# Nanobody substitutions at the surface of Immunity protein 53

The target is Immunity protein 53 from Bacteroidota: MNQGTEERLKEYSWHDCPVYSFKFDDNFSLDIDYILEWKLEKGNSYKYLIAPASLEFIEVTALKINIETSFVNGFEIDRIEYSNGTWGIYLQEGKIEFKAKDFLQKIRKDPIWKTNQFLSEIERN

The starting nanobody, numbered sequentially along its chain: QVQLVESGGALVQPGGSLRLSCAASGFLVSSVSTRWYRQAPGKEREWVAGMRAIGGSTSYEDSVKGRFTISRDDARNTVYLQMNSLKPEDTAVYYCNVRLGEEYWGQGTQVTVSS

All structures and binding effects described here are computational predictions, not measurements.

## CDR2 and its neighbouring loops

The first step, R52H+I54R in CDR2, is predicted to strengthen binding. R52 forms a salt bridge with target E93, whereas H52 hydrogen bonds to both target E76 and E93, so a compact polar ring seems to suit this acidic patch. R54 keeps the isoleucine's packing against target Y20 and F118 and adds a hydrogen bond to N73, arginine offering both a hydrocarbon stem and a polar tip. Either substitution could supply the gain, and the pair becomes the reference for the next step.

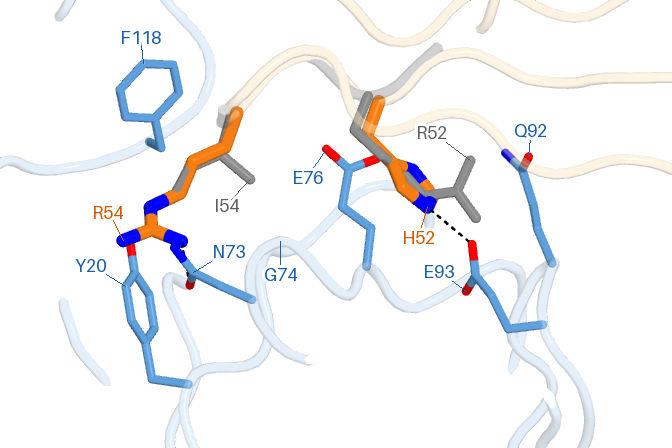
R52H and I54R, with old side chains in gray, new ones in orange and target residues, including Y20, N73, E76, E93 and F118, in blue. Here and below, any dashes link polar atoms that lie close in one sampled model; a bond that most other predictions lack is treated as absent in the text.

S59D+L100M gives a far poorer predicted binder, with no reliable placement on the target. In the reference, binder S59 hydrogen bonds to target E93, and L100 in CDR3 lies against target W38, Y46 and Y48. An aspartate facing that glutamate could be repelled, which makes S59D the likelier culprit. Neither substitution is kept.

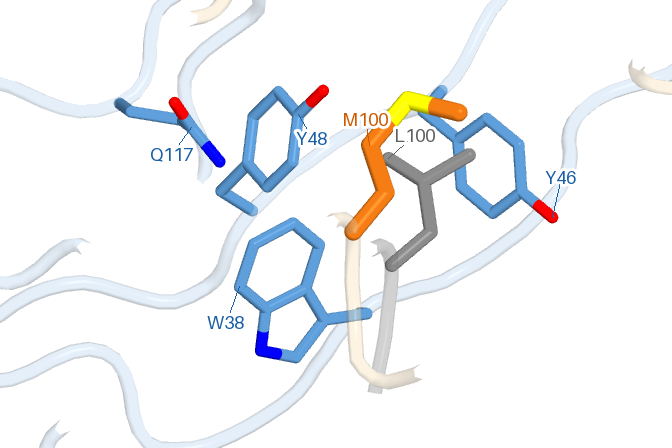
L100M beside target W38, Y46 and Y48.

With S57I+G101S, predicted binding is essentially unchanged, and the reference stays. I57 still touches target F71 but exchanges the serine's hydrogen bond to the N73 backbone for packing on G74. S101 gains a hydrogen bond to target Y46, and these gains and losses may cancel.

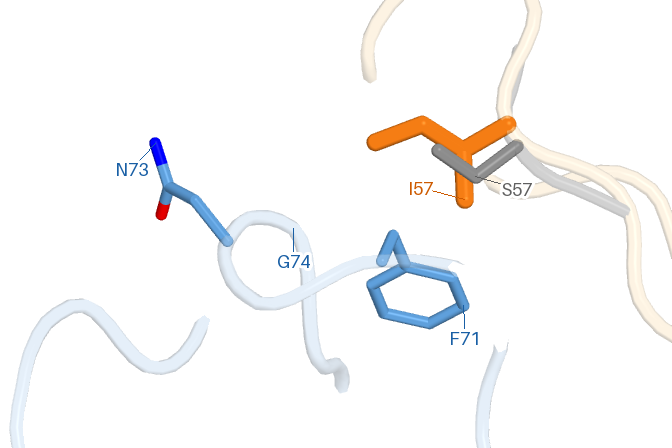
S57I with target F71, N73 and G74.

## CDR1 and CDR3 around target Y48 and Q117

S31Y+R35K, both in CDR1, is predicted to weaken binding sharply and is discarded, as the complex cannot be modelled with confidence. Binder S31 sits against target N116 and hydrogen bonds to the T115 backbone, where a tyrosine may not fit. Lysine keeps the charge of R35 but may not reproduce its salt bridge to target D16.

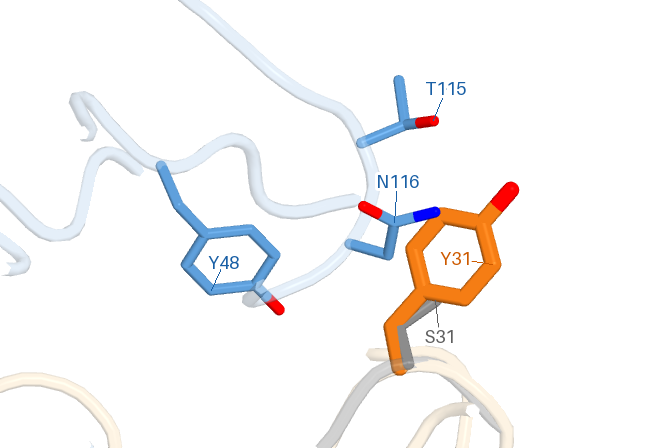
S31Y laid onto the earlier design's pose, near target Y48, T115 and N116.

S31G+L100M makes a better predicted binder and takes over as the reference. G31 gives up the serine's contacts for a main-chain hydrogen bond with target Q117, while M100 lies on target Y46 and Y48 without reaching W38. New backbone hydrogen bonds also join binder G26 to target Y46 and binder R99 to target Q117, suggesting that the loops settle more closely. Methionine is evidently acceptable here, which points further to S59D in the earlier loss.

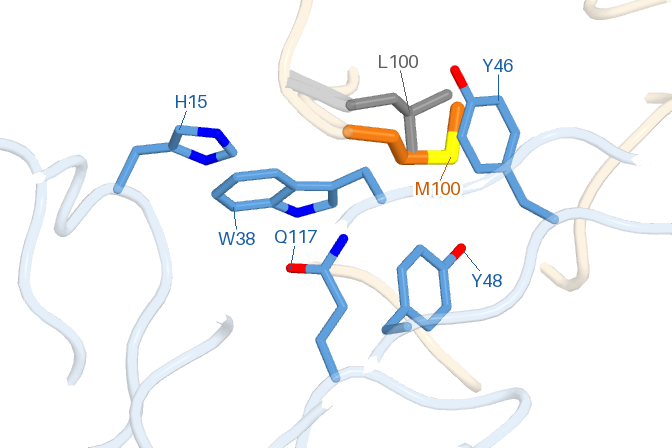
L100M among target W38, Y46, Y48 and Q117.

Predicted binding weakens drastically with G31E+V32L, which yields no trustworthy complex and is dropped. In the reference, the G31 backbone meets target Q117, and V32 rests on target Y48 and Q117. Both replacements add bulk where the chains already touch, so crowding is a plausible cause.

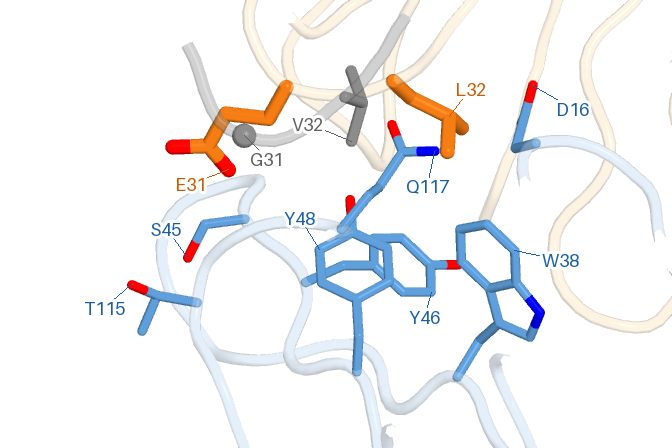
G31E and V32L near target Y46, Y48, T115 and Q117.

M100E+G101F in CDR3 makes little difference to predicted binding and is not adopted. E100 retains the packing on target Y46 and Y48 and hydrogen bonds to Y48 and Q117, so this aromatic patch appears to accept a polar tip. F101 rests on target W38, and the backbone hydrogen bond to target H15 shifts from position 101 to 100. Perhaps offsetting the gains, binder V32 loses target Y48, and binder R99 loses its backbone bond to Q117.

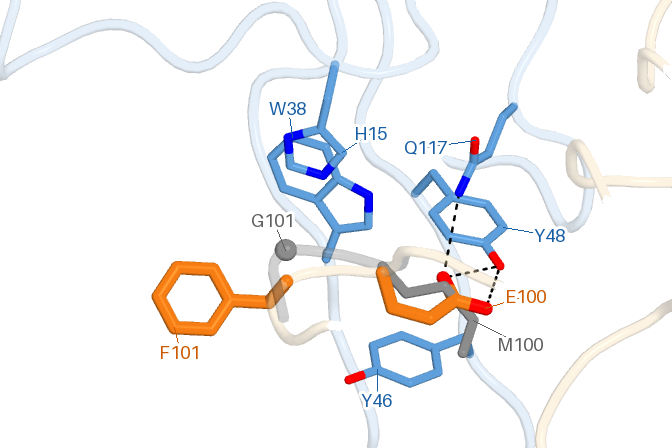
M100E and G101F with target H15, W38, Y46, Y48 and Q117.

G31F+R99I is a much poorer predicted binder, without a dependable docking arrangement, and the reference holds. Binder R99 lies against target H15 and forms salt bridges with D16 and D78, which isoleucine cannot make. Phenylalanine also puts a ring where the G31 backbone approaches target Q117. Either change might be enough.

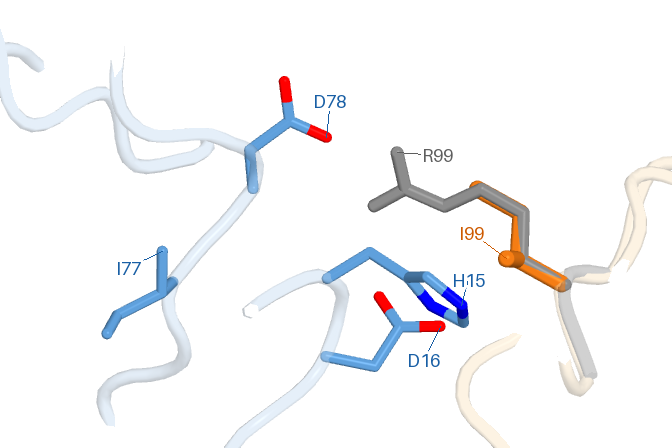
R99I overlaid on the earlier design's pose, with target H15, D16 and D78.

The combination G26R+S57G is also predicted to weaken binding greatly and is set aside, its binding mode uncertain. Arginine may crowd the backbone pairing of binder G26 with target Y46. Glycine at 57 removes the side chain from a residue that touches target F71 and bonds to the N73 backbone, and it may loosen CDR2.

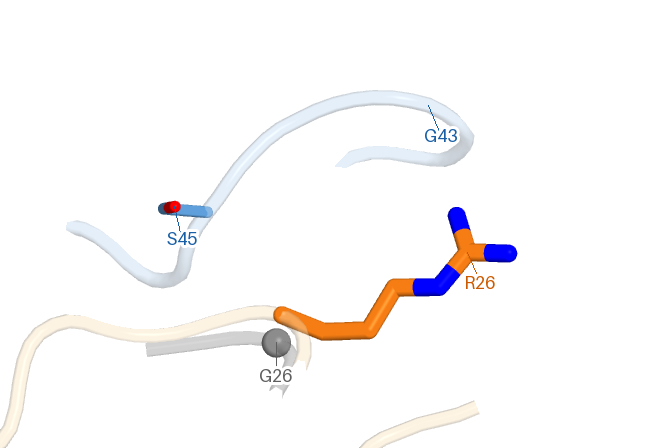
G26R superimposed on the earlier design's pose, beside target G43 and S45.

## CDR2 beside the target's acidic patch, with CDR1 and CDR3

Restoring two starting residues, G31S+R54I, gives a poorer predicted binder that is not retained. S31 keeps the backbone bond to target Q117 and adds a hydrogen bond to Y48. I54 packs broadly, including on target Y20 and F118, but lacks the bond R54 now makes to the target V19 backbone. The backbone links from binder G26 to target Y46 and binder R99 to target Q117 disappear, so the extra local contacts may come at a cost to the overall fit.

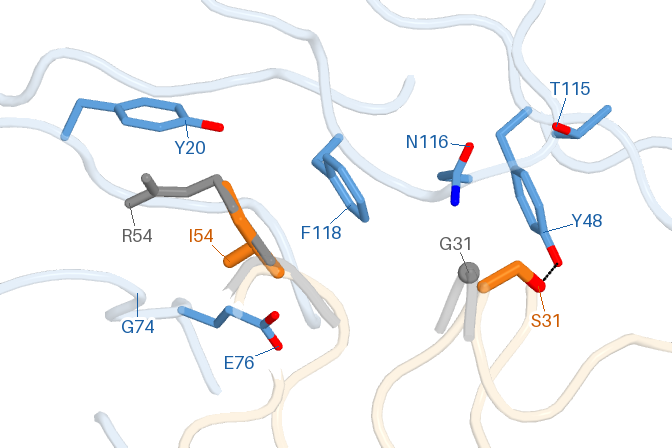
R54I and G31S with target Y20, Y48, E76, N116 and F118.

S30I+H52N is predicted to weaken binding, leaving the reference in place. Binder position 30 only grazes target F118 with either side chain. N52 still touches target E76 but loses the histidine's hydrogen bonds to E76 and E93 and its packing on Q92, the more likely source of the decline.

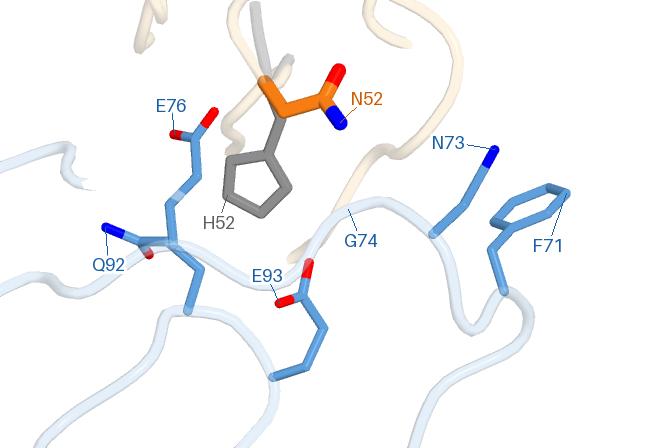
H52N facing target E76, Q92 and E93.

Weaker binding is likewise predicted for G26N+R99K, which is not kept. N26 touches target N44 but no longer pairs with the Y46 backbone. K99 preserves the salt bridge to target D78 and loses the one to D16, perhaps because a single amino group cannot span both aspartates as arginine's broad tip does.

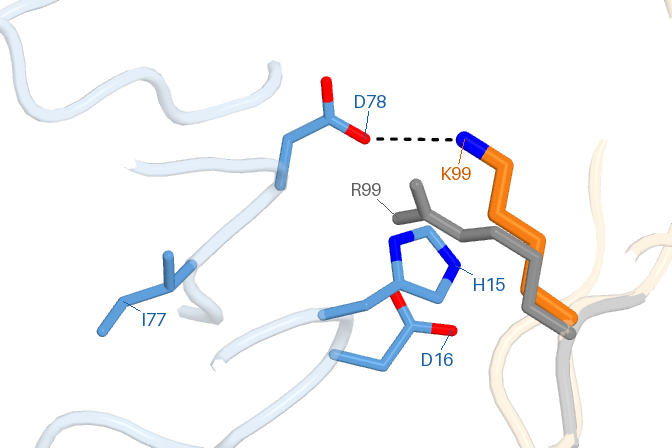
R99K with target H15, D16 and D78.

H52N+M100S produces a poorer predicted binder, and the reference stands. This time N52 hydrogen bonds to target Q92, E93 and the G74 backbone, though it again lacks the histidine's bond to E76. S100 hydrogen bonds to target Y48 and Q117 but no longer packs on Y48, and neither does binder V32. The added polar contacts apparently do not make up for these losses.

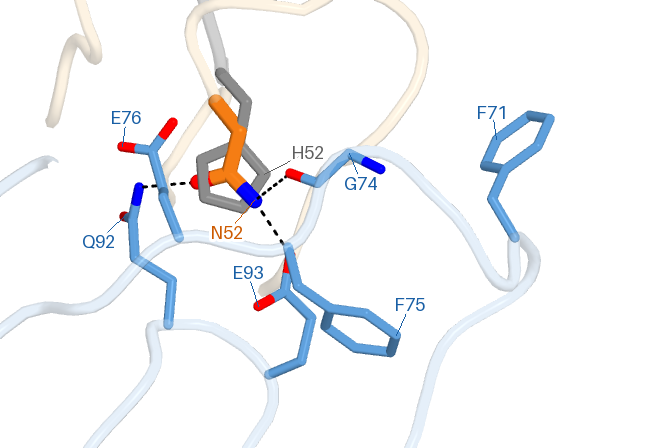
H52N among target G74, E76, Q92 and E93.

For V32L+G50Y, the prediction is far weaker binding with no convincing complex, so it too is dropped. Binder V32 fits against target Y48 and Q117, while G50 in CDR2 only brushes target Q92. Both designs containing V32L fare very badly, hinting at limited room there, although the tyrosine could also be responsible.

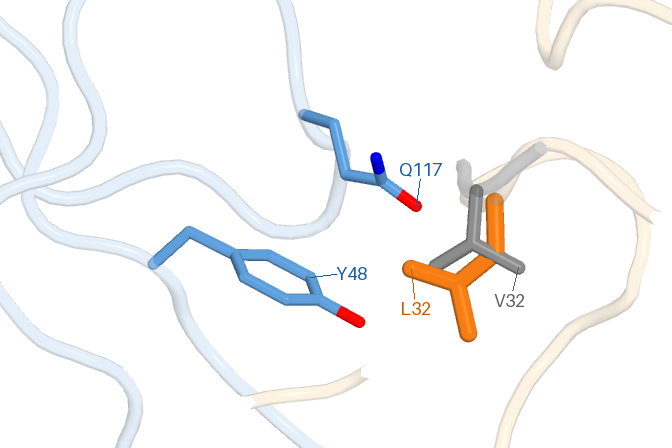
V32L against target Y48 and Q117.

## The target's aromatic patch and Q92

G26A+G101R is predicted to strengthen binding and becomes the reference. A26 preserves the backbone pairing with target Y46, which the larger asparagine did not. R101 lies on target W38 and forms a salt bridge with E37, a natural fit for a long cationic side chain. Binder M100 now touches target W38 too, and takes over from G101 the backbone bond to target H15. The contributions of the two substitutions cannot be separated.

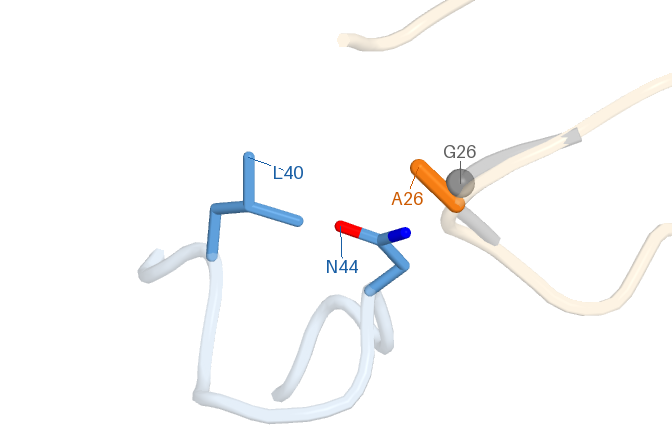
G26A near target L40 and N44.

T34M+G50I yields a better predicted binder, which is carried forward as the reference. I50 packs on target Q92, where glycine has no lasting contact, and binder R35 gains a salt bridge to target E76. Binder W47 and H52 each give up a contact with Q92. Position 34 makes no consistent target contact before or after, so the contacts do not explain any part M34 may play.

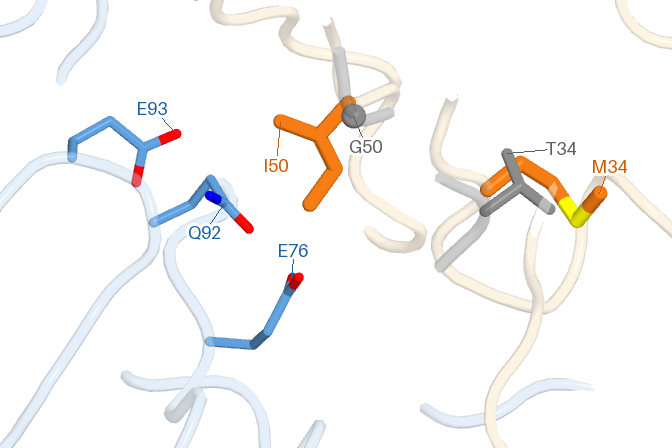
G50I and T34M with target E76, Q92 and E93.

The double reversion A26G+H52R is predicted to weaken binding and is not adopted. G26 keeps the backbone bond to target Y46 but loses the alanine's packing on N44. R52 makes a salt bridge with target E93 yet lacks the histidine's hydrogen bond to E76 and packing on F71, and binder R35 loses its bridge to E76. Fit seems to matter more here than added positive charge.

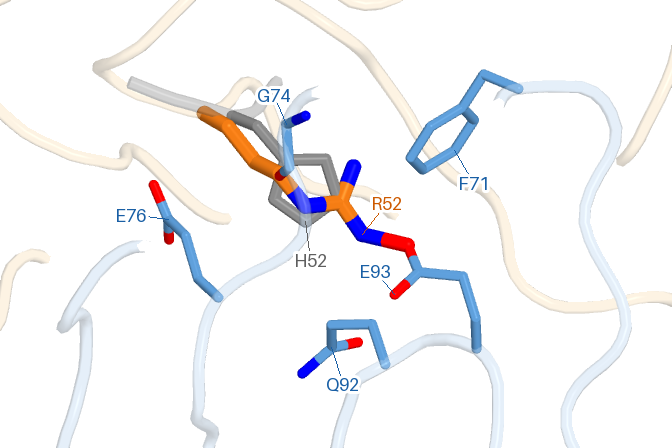
H52R beside target F71, G74, E76 and E93.

M100W+R101Y is a far poorer predicted binder that finds no credible position on the target, and it is discarded. M100 nestles among target W38, Y46 and Y48, with R101 also on W38. Two rigid aromatics may be unable to adapt to this surface as the flexible chains do. Since phenylalanine was tolerated at 101, the tryptophan is the more suspect.

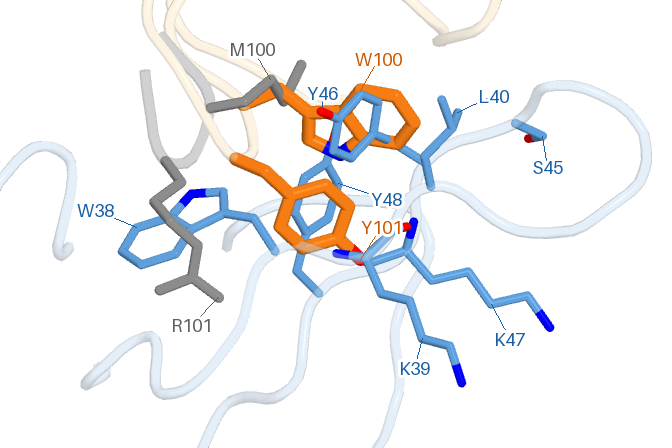
M100W and R101Y placed on the earlier design's pose, near target W38, L40, Y46 and Y48.

L28Q+M100Q leaves predicted binding about where it is, so the reference remains. Binder position 28 only skims the target near T115 with either residue. Q100 keeps the packing on target W38, Y46 and Y48 and adds a hydrogen bond to Y48, but loses the backbone bond to H15. Binder R35 also loses its bridge to target D16, and the changes may roughly balance.

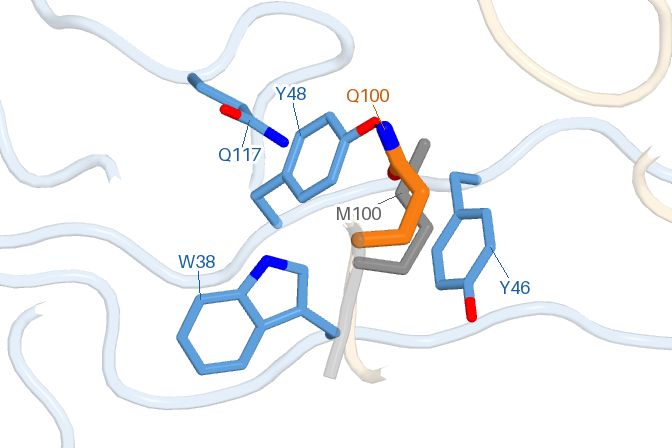
M100Q with target W38, Y46, Y48 and Q117.

## The whole interface

The best design carries G26A+S31G+T34M+G50I+R52H+I54R+L100M+G101R. It is a far better predicted binder than the start, and its interface is modelled with confidence.

Its sequence is: QVQLVESGGALVQPGGSLRLSCAASAFLVSGVSMRWYRQAPGKEREWVAIMHARGGSTSYEDSVKGRFTISRDDARNTVYLQMNSLKPEDTAVYYCNVRMREEYWGQGTQVTVSS

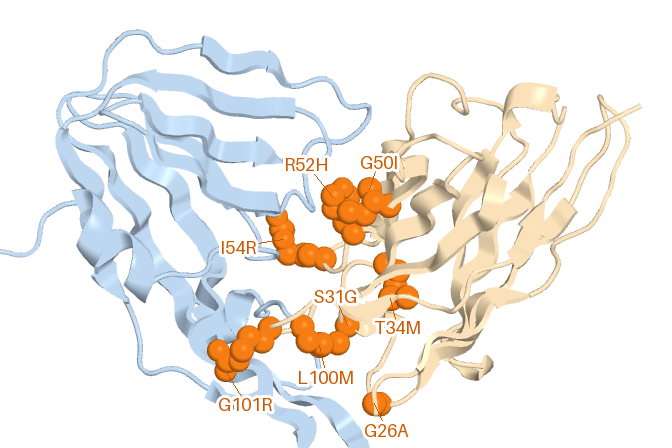
The final complex, with the target in pale blue, the binder in pale orange and side chains that differ from the start as orange spheres.

Because substitutions come in pairs, preferences at single positions are inferences. On the target's acidic surface, the predictions favor arginines at binder positions 35 and 99, bridging to target D16, E76 and D78. They favor histidine over arginine or asparagine at 52, facing target E76 and E93, and a neutral hydrogen-bond donor such as serine at 59. Binder R54 offers packing on target Y20 and F118 together with a polar tip, while I50 covers target Q92.

At the aromatic patch of target W38, Y46 and Y48, the predictions favor a flexible, medium-length side chain at binder position 100, with methionine, glutamine and glutamate all accommodated, and arginine at 101 against W38. In CDR1 they favor small residues: alanine at 26 and glycine at 31, whose backbones pair with target Y46 and Q117, and valine at 32. They argue against bulk at those CDR1 positions, a negative charge at 59, replacing R35 or R99, and large aromatics at 100 and 101 together.